How does a small protein grip a surface that mixes oily side chains with charged ones? It has to cover aromatic and aliphatic groups closely enough to exclude water, while leaving nearby polar groups either a partner or access to solvent. Our example is a DUF3231 family protein from Bacillaceae, whose site is built from helices and adjoining loops, and our binder is a helical miniprotein of 65 residues. All structures and binding effects described here come from computational prediction, and none from a laboratory measurement.

Target sequence: MNVIEISSLYFNLQKSTLAKDLILGFSQTAESKEIRTFFQRVVEQTEEHLSIFRSILHEDFISSSISWDTHITDSETAPFSDKLMIFHCAFLIQSAMAYYGTAMSGSMRRDLGLKYASAIKNDVKLAEDCAEIMIANEWFEEPPHSVDRRELSN

Starting binder: MEEYKELIKSGNYTDEELHEAGLFAYDELLRIQREGEELSEEDSEFFSILFYANVEEAEKILRNQ

Computed backbone of the complex, before any changes:
Amino acid sequence: MNVIEISSLYFNLQKSTLAKDLILGFSQTAESKEIRTFFQRVVEQTEEHLSIFRSILHEDFISSSISWDTHITDSETAPFSDKLMIFHCAFLIQSAMAYYGTAMSGSMRRDLGLKYASAIKNDVKLAEDCAEIMIANEWFEEPPHSVDRRELSN
Amino acid sequence: MEEYKELIKSGNYTDEELHEAGLFAYDELLRIQREGEELSEEDSEFFSILFYANVEEAEKILRNQ
């Protein structure tokens, strides 16, 4: 890997680790069982992505021991409603998709670019499921012209 | 917020402008959380416009690979 690819991968690991820790907390505190179950899926998928990206660093003998601990900050914040937790999760999913797209376009290794493309595809599916939860709870308005009926038919 | 909302609704924005709108929106979400407020209808509308814009961009990326 070149310096740009290494830097992008480290930043991705940092953001994904922070996102995972926050969503894990949401999976333990959300009032709705359906929403807790959704957050558990998000955590599991994020961990799979982390595992893949850490293994790439390990193959090149690059340390992946960097970890940011956010639990102190989160423990001092006001309790989240289920609505606010879902909107936080939606932002984390959006940020991940945008980041993976940038990292993919900057990738010289074809296999690394394909792994980013796979991560984007997985996150699009989570985003669609997140939107379905928001629409079902009337937290979110369905867009009038870009509806995929298979994804948003509640 | 209105400048970003109108920009994103126009469909005439760069990747950087979409990213900047996202950063602004996330800072607003963090402020709402920190102050113990509820999401307003205006905030929810802006966040939904932004969310769907990002999903659409991600889908375009997948189609072009």
């Amino acid at each position: 890997m070149n310096v740009i690819e290494i830097s992008s991968l480290y930043f991705n690991l940092q953001k994904s680790t922070l996102a995972k820790d926050l969503i894990l907390g949401f999976s333990q505190t959300a009032e709705s069982k359906e929403i807790r179950t959704f957050f558990q899926r998000v955590v599991e998928q994020t961990e799979e992505h982390l595992s893949i990206f850490r293994s790439i660093l390990h193959e090149d003998f690059i340390s992946s021991s960097i970890s940011w601990d956010t639990h102190i900050t989160d423990s001092e914040t006001a309790p989240f409603s289920d609505k606010l937790m879902i909107f936080h999760c939606a932002f984390l999913i959006q940020s991940a998709m945008a980041y993976y797209g940038t990292a993919m376009s900057g990738s010289m290794r074809r296999d690394l670019g394909l792994k980013y493309a796979s991560a984007i595809k997985n996150d699009v599916k989570l985003a669609e499921d997140c939107a379905e939860i928001m629409i079902a709870n009337e937290w979110f308005e369905e867009p009038p012209h870009s509806v995929d009926r298979r994804e948003l038919s509640n | 917020m209105e400048e970003y909302k109108e920009l994103i609704k126009s469909g005439n924005y760069t990747d950087e402008e979409l990213h900047e709108a996202g950063l602004f929106a996330y800072d607003e979400l963090l402020r709402i959380q920190r102050e113990g407020e509820e999401l307003s209808e205006e905030d929810s509308e802006f966040f939904s416009i932004l969310f769907y814009a990002n999903v659409e961009e991600a889908e375009k990326i997948l189609r072009n690979q």

The binder meets the target with its second and third helices and the loop between them. Every mutation is in the binder. Each candidate is made from the best design so far and compared with it, and its mutations are carried forward only if it comes out ahead.

We begin with Glu45Gln, in the third helix, which is predicted to weaken binding. The glutamate has no steady contact with the target, whereas the glutamine lies against the target's Glu141 and hydrogen-bonds to it. Trading an acid for an amide beside another acid looks sensible, and the contacts do not explain the loss. We keep the starting design.

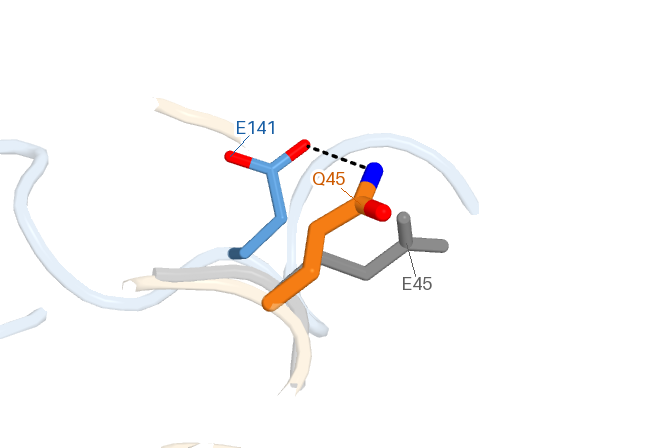
Glu45Gln beside the target's Glu141, with the old side chain gray, the new one orange and target residues blue, as in all the close-ups. Here and below, any dashes link polar atoms that lie close in one sampled model; the description keeps to bonds found in a majority of the models.

Now take Glu57Arg, in the same helix: predicted binding improves over the starting design. The glutamate has no lasting partner, and the arginine only grazes the target's Met97, Ala98 and Thr102. Elsewhere, the binder's Tyr26 gains packing and a hydrogen bond with the target's His88, while its Leu29 and Gln33 lose the target's Leu84. The benefit may be indirect, perhaps from reversing a charge on a very acidic binder. Arg57 is carried forward.

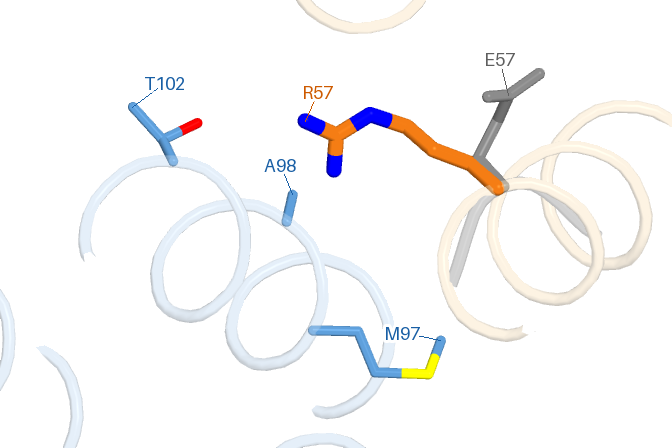
Glu57Arg with the target's Met97, Ala98 and Thr102.

The next candidate combines Phe47Trp, Phe51Gln, Val55Leu and Ala58Phe, all in the third helix, and its predicted affinity sinks far below that of the best design so far. Trp47 keeps the target's Phe87 and Phe91, and Leu55 and Phe58 touch more of the target than their predecessors. Gln51 hydrogen-bonds to the target's Gln94 and the backbone of Ala127, but gives up the packing Phe51 has with Ala90, Ala131 and Met134. A polar group may be a poor exchange for that ring, although no single mutation can be blamed.

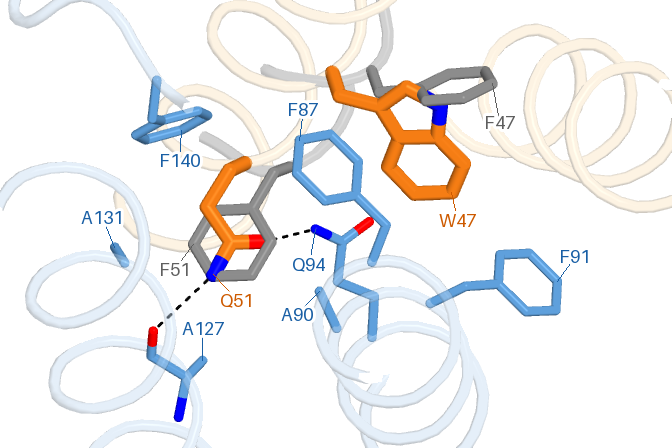
Phe51Gln and Phe47Trp among the target's Phe87, Ala90, Phe91, Gln94, Ala127 and Phe140.

Against the target, the Leu29Thr variant is predicted to perform far worse than the best design so far. From the second helix, leucine rests on the target's Phe87, His88 and Phe91, and threonine no longer reaches Phe87. Threonine is shorter, partly polar and less comfortable in a helix, so it probably covers this aromatic patch poorly.

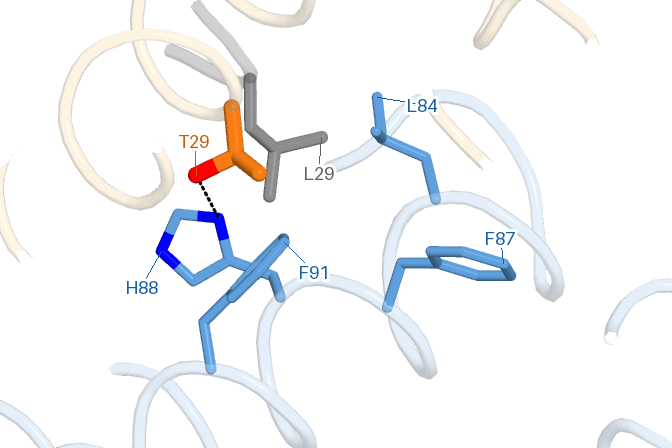
Leu29Thr facing the target's Leu84, Phe87, His88 and Phe91.

After Leu62Glu, near the end of the third helix, the binder is expected to hold the target more loosely. Leucine contacts the target's Ala117, Ile120 and Lys121, while glutamate retains only Lys121 and forms no salt bridge with it. A lysine has a long hydrocarbon stem as well as a charge, and this spot seems to suit a nonpolar partner.

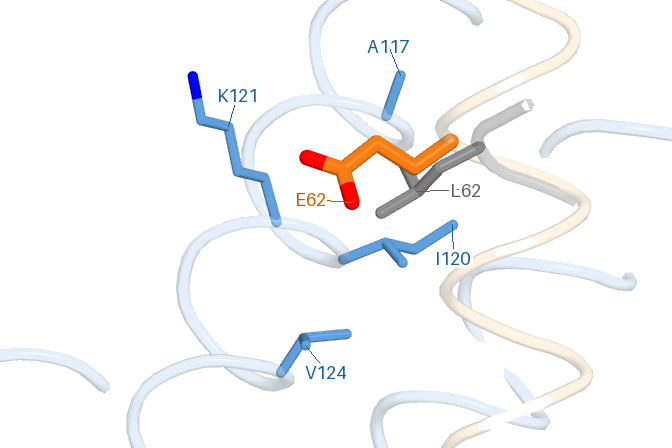
Leu62Glu near the target's Ala117, Ile120, Lys121 and Val124.

For Phe51Val, the prediction is much weaker binding. The phenylalanine sits in a pocket formed by the target's Ala90, Gln94, Ala127, Ala131, Met134 and Phe140. Valine merely brushes the first three. It is hydrophobic too, but presumably too short to fill the space.

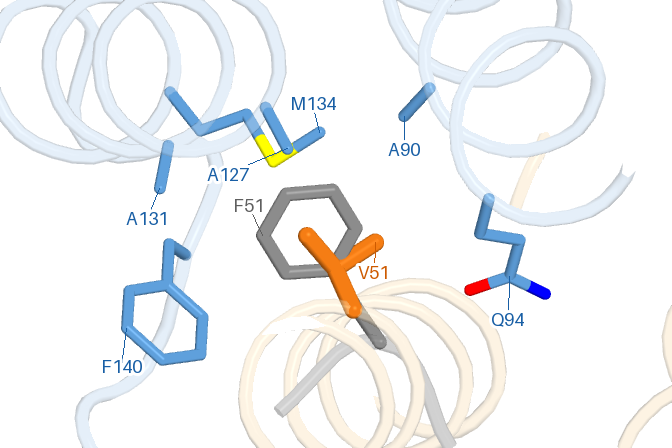
Phe51Val in the pocket of the target's Ala90, Gln94, Ala127, Ala131, Met134 and Phe140.

Consider Ala58Leu: predicted binding deteriorates sharply. The alanine, in the third helix, lies against the target's Met97. With leucine, the complex cannot be modelled reliably, so there are no new contacts to read. One plausible inference is that the two surfaces approach too closely here for a larger group.

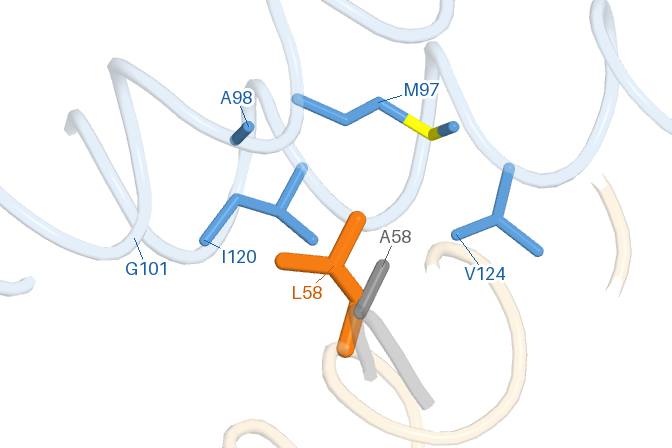
Ala58Leu near the target's Met97, Ala98, Gly101, Ile120 and Val124.

With Gln33Thr, Ser44Thr, Leu50Phe and Phe51Tyr together, predicted affinity stays about level. Thr33 adds the target's Leu84 and a hydrogen bond to His88, Thr44 settles on Phe87, and Phe50 meets Phe91 and Gln94. Tyr51 keeps a ring in the pocket and hydrogen-bonds to the backbone of the target's Ala127, but loses Ala131 and Met134. The binder's Tyr26 also lets go of His88, and its Ala25 of Phe91. Gains and losses may cancel, and none of these mutations is retained.

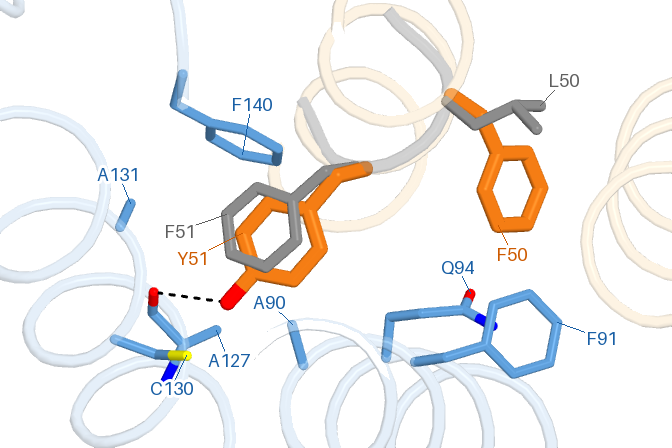
Phe51Tyr and Leu50Phe with the target's Ala90, Phe91, Gln94, Ala127 and Phe140.

The Gln65Ile variant is predicted to perform on par with the best design so far. At the binder's C-terminus, glutamine skims the target's Met104 and Ala117, and isoleucine makes fuller contact with both. A chain end is often mobile, which may be why the extra packing earns so little. Gln65 stays.

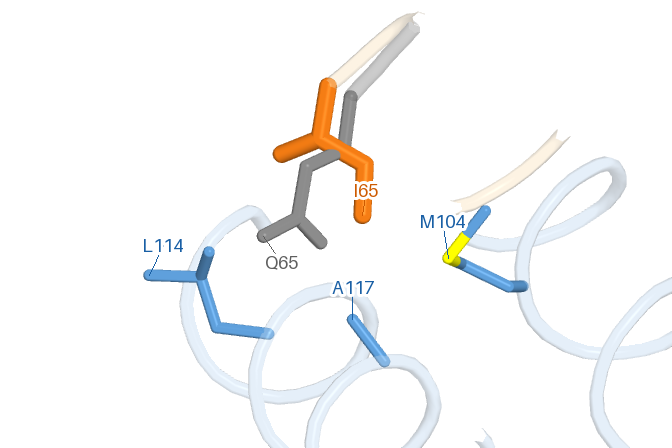
Gln65Ile beside the target's Met104, Leu114 and Ala117.

After Ile32Leu, Glu45Leu, Glu59Arg and Gln65Tyr, the modelled binder holds on more loosely. Several changes look attractive: Arg59 turns a repulsion with the target's Glu128 into a salt bridge, Leu45 removes a like charge beside Glu141, and Tyr65 rests on Met104. Leu32, like the isoleucine, hardly meets the target's Leu84. However, the binder's Leu39 loses the target's Lys83 and Leu84, and its Phe51 loses Ala131. Better charge pairing at exposed positions may not repay that lost packing.

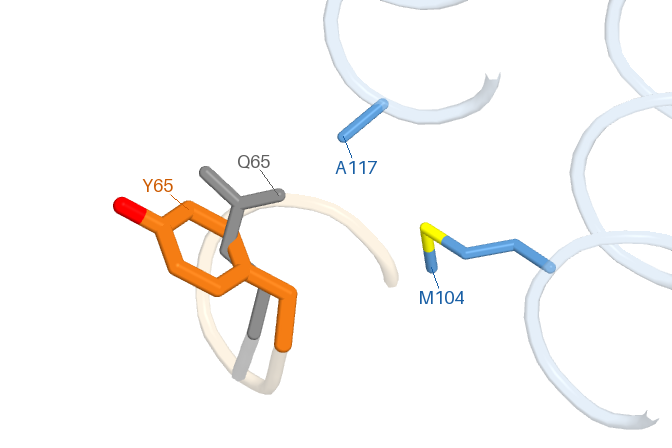
Gln65Tyr with the target's Met104 and Ala117.

Ala58Ile is expected to weaken binding greatly. Isoleucine touches the target's Met97 just as alanine does, but one helical turn away, the binder's Leu62 loses the target's Ala117. The branched side chain may prop the helix away from the surface. This fits the leucine result, and also the poor showing of the combination containing Phe58.

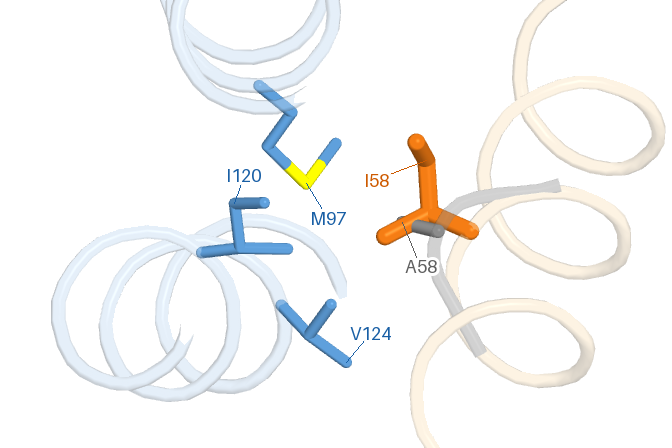
Ala58Ile near the target's Met97, Ile120 and Val124.

Next come Tyr26Glu, Leu39Tyr, Phe47Tyr and Leu50Gly: predicted binding falls far behind the best design so far. No trustworthy arrangement of the complex emerges, so we can only consider what is replaced. Tyr26 contacts the target's His88 and Phe91, Leu39 its Lys83, Leu84 and Phe87, and Phe47 its Phe87 and Phe91. Much of the cover for the aromatic patch thus becomes more polar at once, and glycine at position 50 may also destabilize the third helix. We cannot separate these effects.

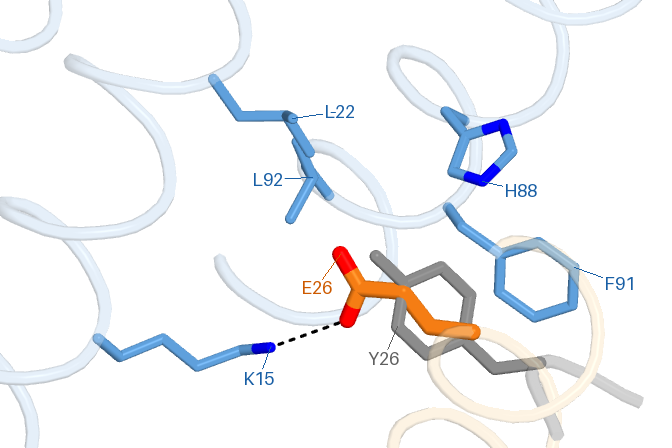
Tyr26Glu near the target's His88, Phe91 and Leu92.

The Leu62Phe variant's predicted affinity drops below that of the best design so far. Phenylalanine keeps the target's Ala117, Ile120 and Lys121 and adds Val124, and the binder's Glu59 and Gln65 gain packing too. The contacts alone do not account for the decline. Taken with the glutamate result, it suggests that leucine's shape matters along with its hydrophobicity.

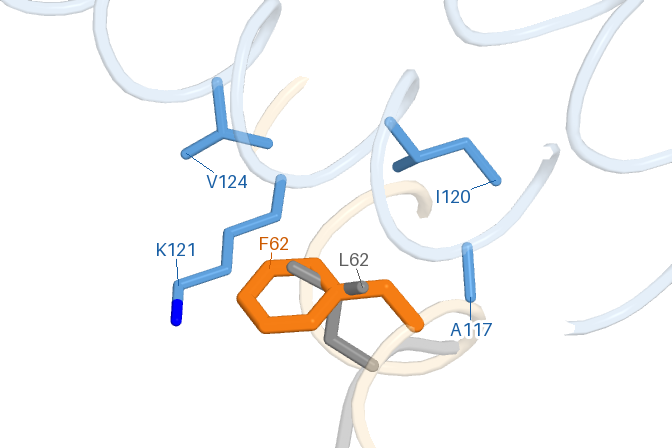
Leu62Phe against the target's Ala117, Ile120, Lys121 and Val124.

A candidate carrying Tyr26Gly, Leu39Phe, Glu45Tyr and Asn54Ser is computed to perform worse against the target. Phe39, in the loop, keeps the leucine's partners, and Tyr45 lies on the target's Glu141 and Pro144. But Gly26 has no side chain to offer the target's His88, and Ser54 loses the asparagine's hydrogen bond to Gln94. The binder's Ala25 and Phe47 also come away from the target's Phe91. The two shortened residues are reasonable suspects, though neither is tested alone.

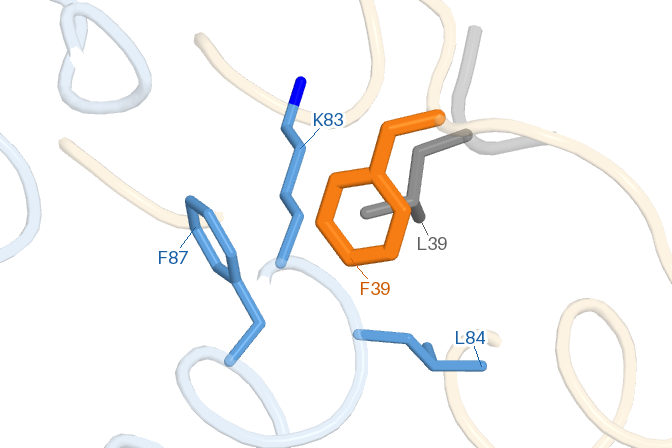
Leu39Phe beside the target's Lys83, Leu84 and Phe87.

After Phe51Met, the binder is predicted to grip the target less tightly. Methionine reaches most of the same pocket, exchanging the target's Met134 for Cys130, and the penalty is milder than with valine. Length seems to recover part of the fit, but a flexible chain probably fills the pocket less well than a flat, rigid ring.

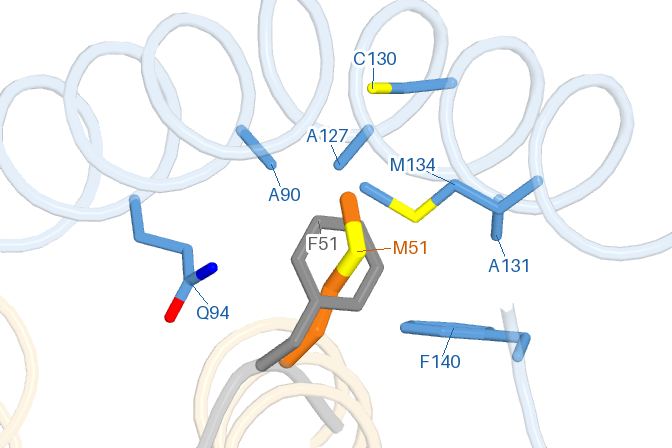
Phe51Met among the target's Ala90, Gln94, Ala127, Cys130, Ala131, Met134 and Phe140.

Gln33Glu, in the second helix, is predicted to strengthen binding. In the best design so far, the glutamine contacts only the target's Phe80. Glutamate also lies along Leu84 and His88 and hydrogen-bonds to the histidine, for which a carboxylate is a good acceptor. The binder's Glu38 gains a hydrogen bond to the target's Ser81, and its Ser44 meets Phe87 as Leu29 leaves it. Thr33 makes similar contacts in a combination that brings no gain, so the bond may not be the whole explanation. Glu33 joins Arg57.

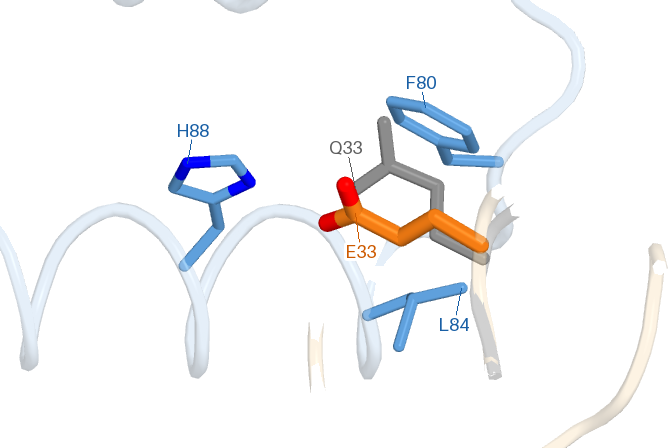
Gln33Glu with the target's Phe80, Leu84 and His88.

Now take Glu38Leu, Phe47Trp, Leu50Phe and Gln65Asn: predicted binding deteriorates severely. Leu38 cannot make the loop's hydrogen bond to the target's Ser81. Trp47 keeps the target's Phe87 and Phe91, Phe50 rests on Gln94, and Asn65 on Met104, but the binder's Tyr26 loses His88 and its Ser44 loses Phe87. Both candidates containing Trp47 fare very badly, which suggests crowding without isolating it.

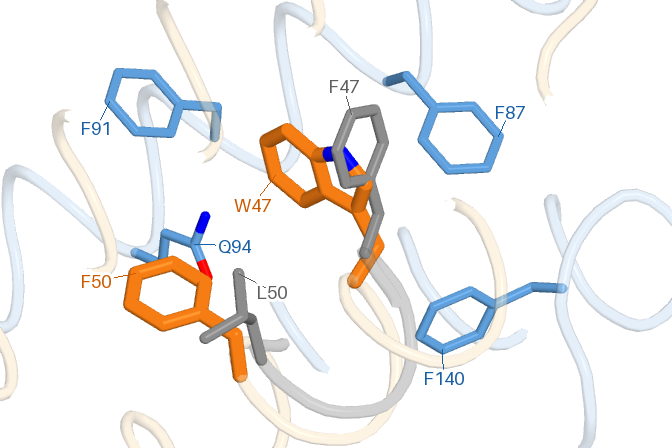
Phe47Trp and Leu50Phe near the target's Phe87, Phe91, Gln94 and Phe140.

With Glu37Phe, Ser44Thr, Tyr52Lys and Val55Ile, predicted affinity rises above that of the best design so far. Thr44 keeps the target's Phe87 and adds packing and a hydrogen bond with Lys83. Ile55 sits on the target's Ala127, which valine only brushes, and the binder's Phe51 gains Cys130. Lys52 gives up the tyrosine's contact with the target's Phe140 and lies loosely by Glu142, where a positive charge may suit the acidic loop. Phe37, like the glutamate, scarcely reaches the target's Leu84. The credit belongs to the group, and all four are carried forward.

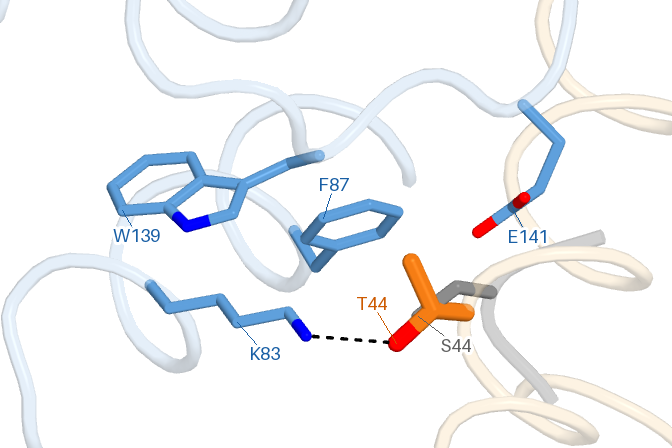
Ser44Thr with the target's Lys83, Phe87, Trp139 and Glu141.

Against the target, the Tyr26Leu variant is predicted to perform worse than the best design so far. Leucine keeps the target's Phe91 and adds Leu92, but loses both the packing and the hydrogen bond with His88. New contacts from the binder's His19, Leu29 and Leu30 apparently do not compensate. Tyrosine probably suits this position because it supplies a ring and a hydroxyl together. Tyr26 stays.

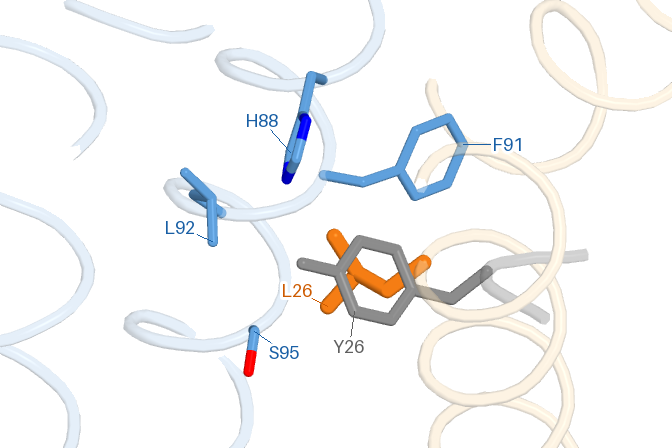
Tyr26Leu facing the target's His88, Phe91, Leu92 and Ser95.

The best design overall therefore carries Gln33Glu, Glu37Phe, Ser44Thr, Tyr52Lys, Val55Ile and Glu57Arg. It is predicted to bind far better than the starting design, and its interface is modelled with confidence.

Final binder: MEEYKELIKSGNYTDEELHEAGLFAYDELLRIEREGFELSEEDTEFFSILFKANIERAEKILRNQ

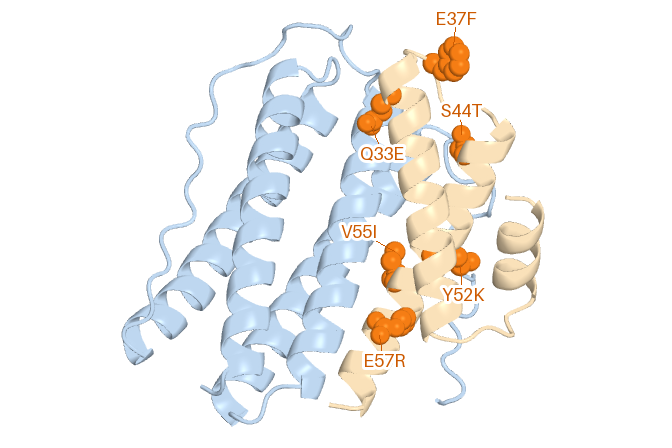
The final complex, with the target pale blue, the binder pale orange and the side chains that differ from the start shown as orange spheres.

What does this target want from a binder? The predictions favor a closely fitted hydrophobic center. Binder position 51 does best with an aromatic ring in the pocket around the target's Ala90, Gln94 and Ala127: phenylalanine is preferred to methionine and strongly preferred to valine, while tyrosine appears tolerated in combination. The target's patch of Phe87, His88 and Phe91 is well covered by the binder's Tyr26, Leu29, Leu39 and Phe47, with the clearest evidence for the first two. Position 58 should stay as small as alanine opposite the target's Met97, and position 62 favors leucine against Ile120 and Lys121.

Around that center, the predictions favor polar groups that also pack, notably the binder's Tyr26 and Glu33 at the target's His88. They also favor Arg57, although it hardly touches the target. Thr44 at the target's Lys83, Ile55 at Ala127, Phe37 and Lys52 are supported only as a set, and Asn54 at the target's Gln94 only indirectly.

The changes to avoid, on these predictions, are bulk at position 58, a short side chain at 51, a short polar one at 29, an acid or a ring at 62, and probably tryptophan at 47. An added hydrogen bond, salt bridge or hydrophobic contact does not by itself raise predicted affinity here, so judge each one by what happens to the rest of the interface.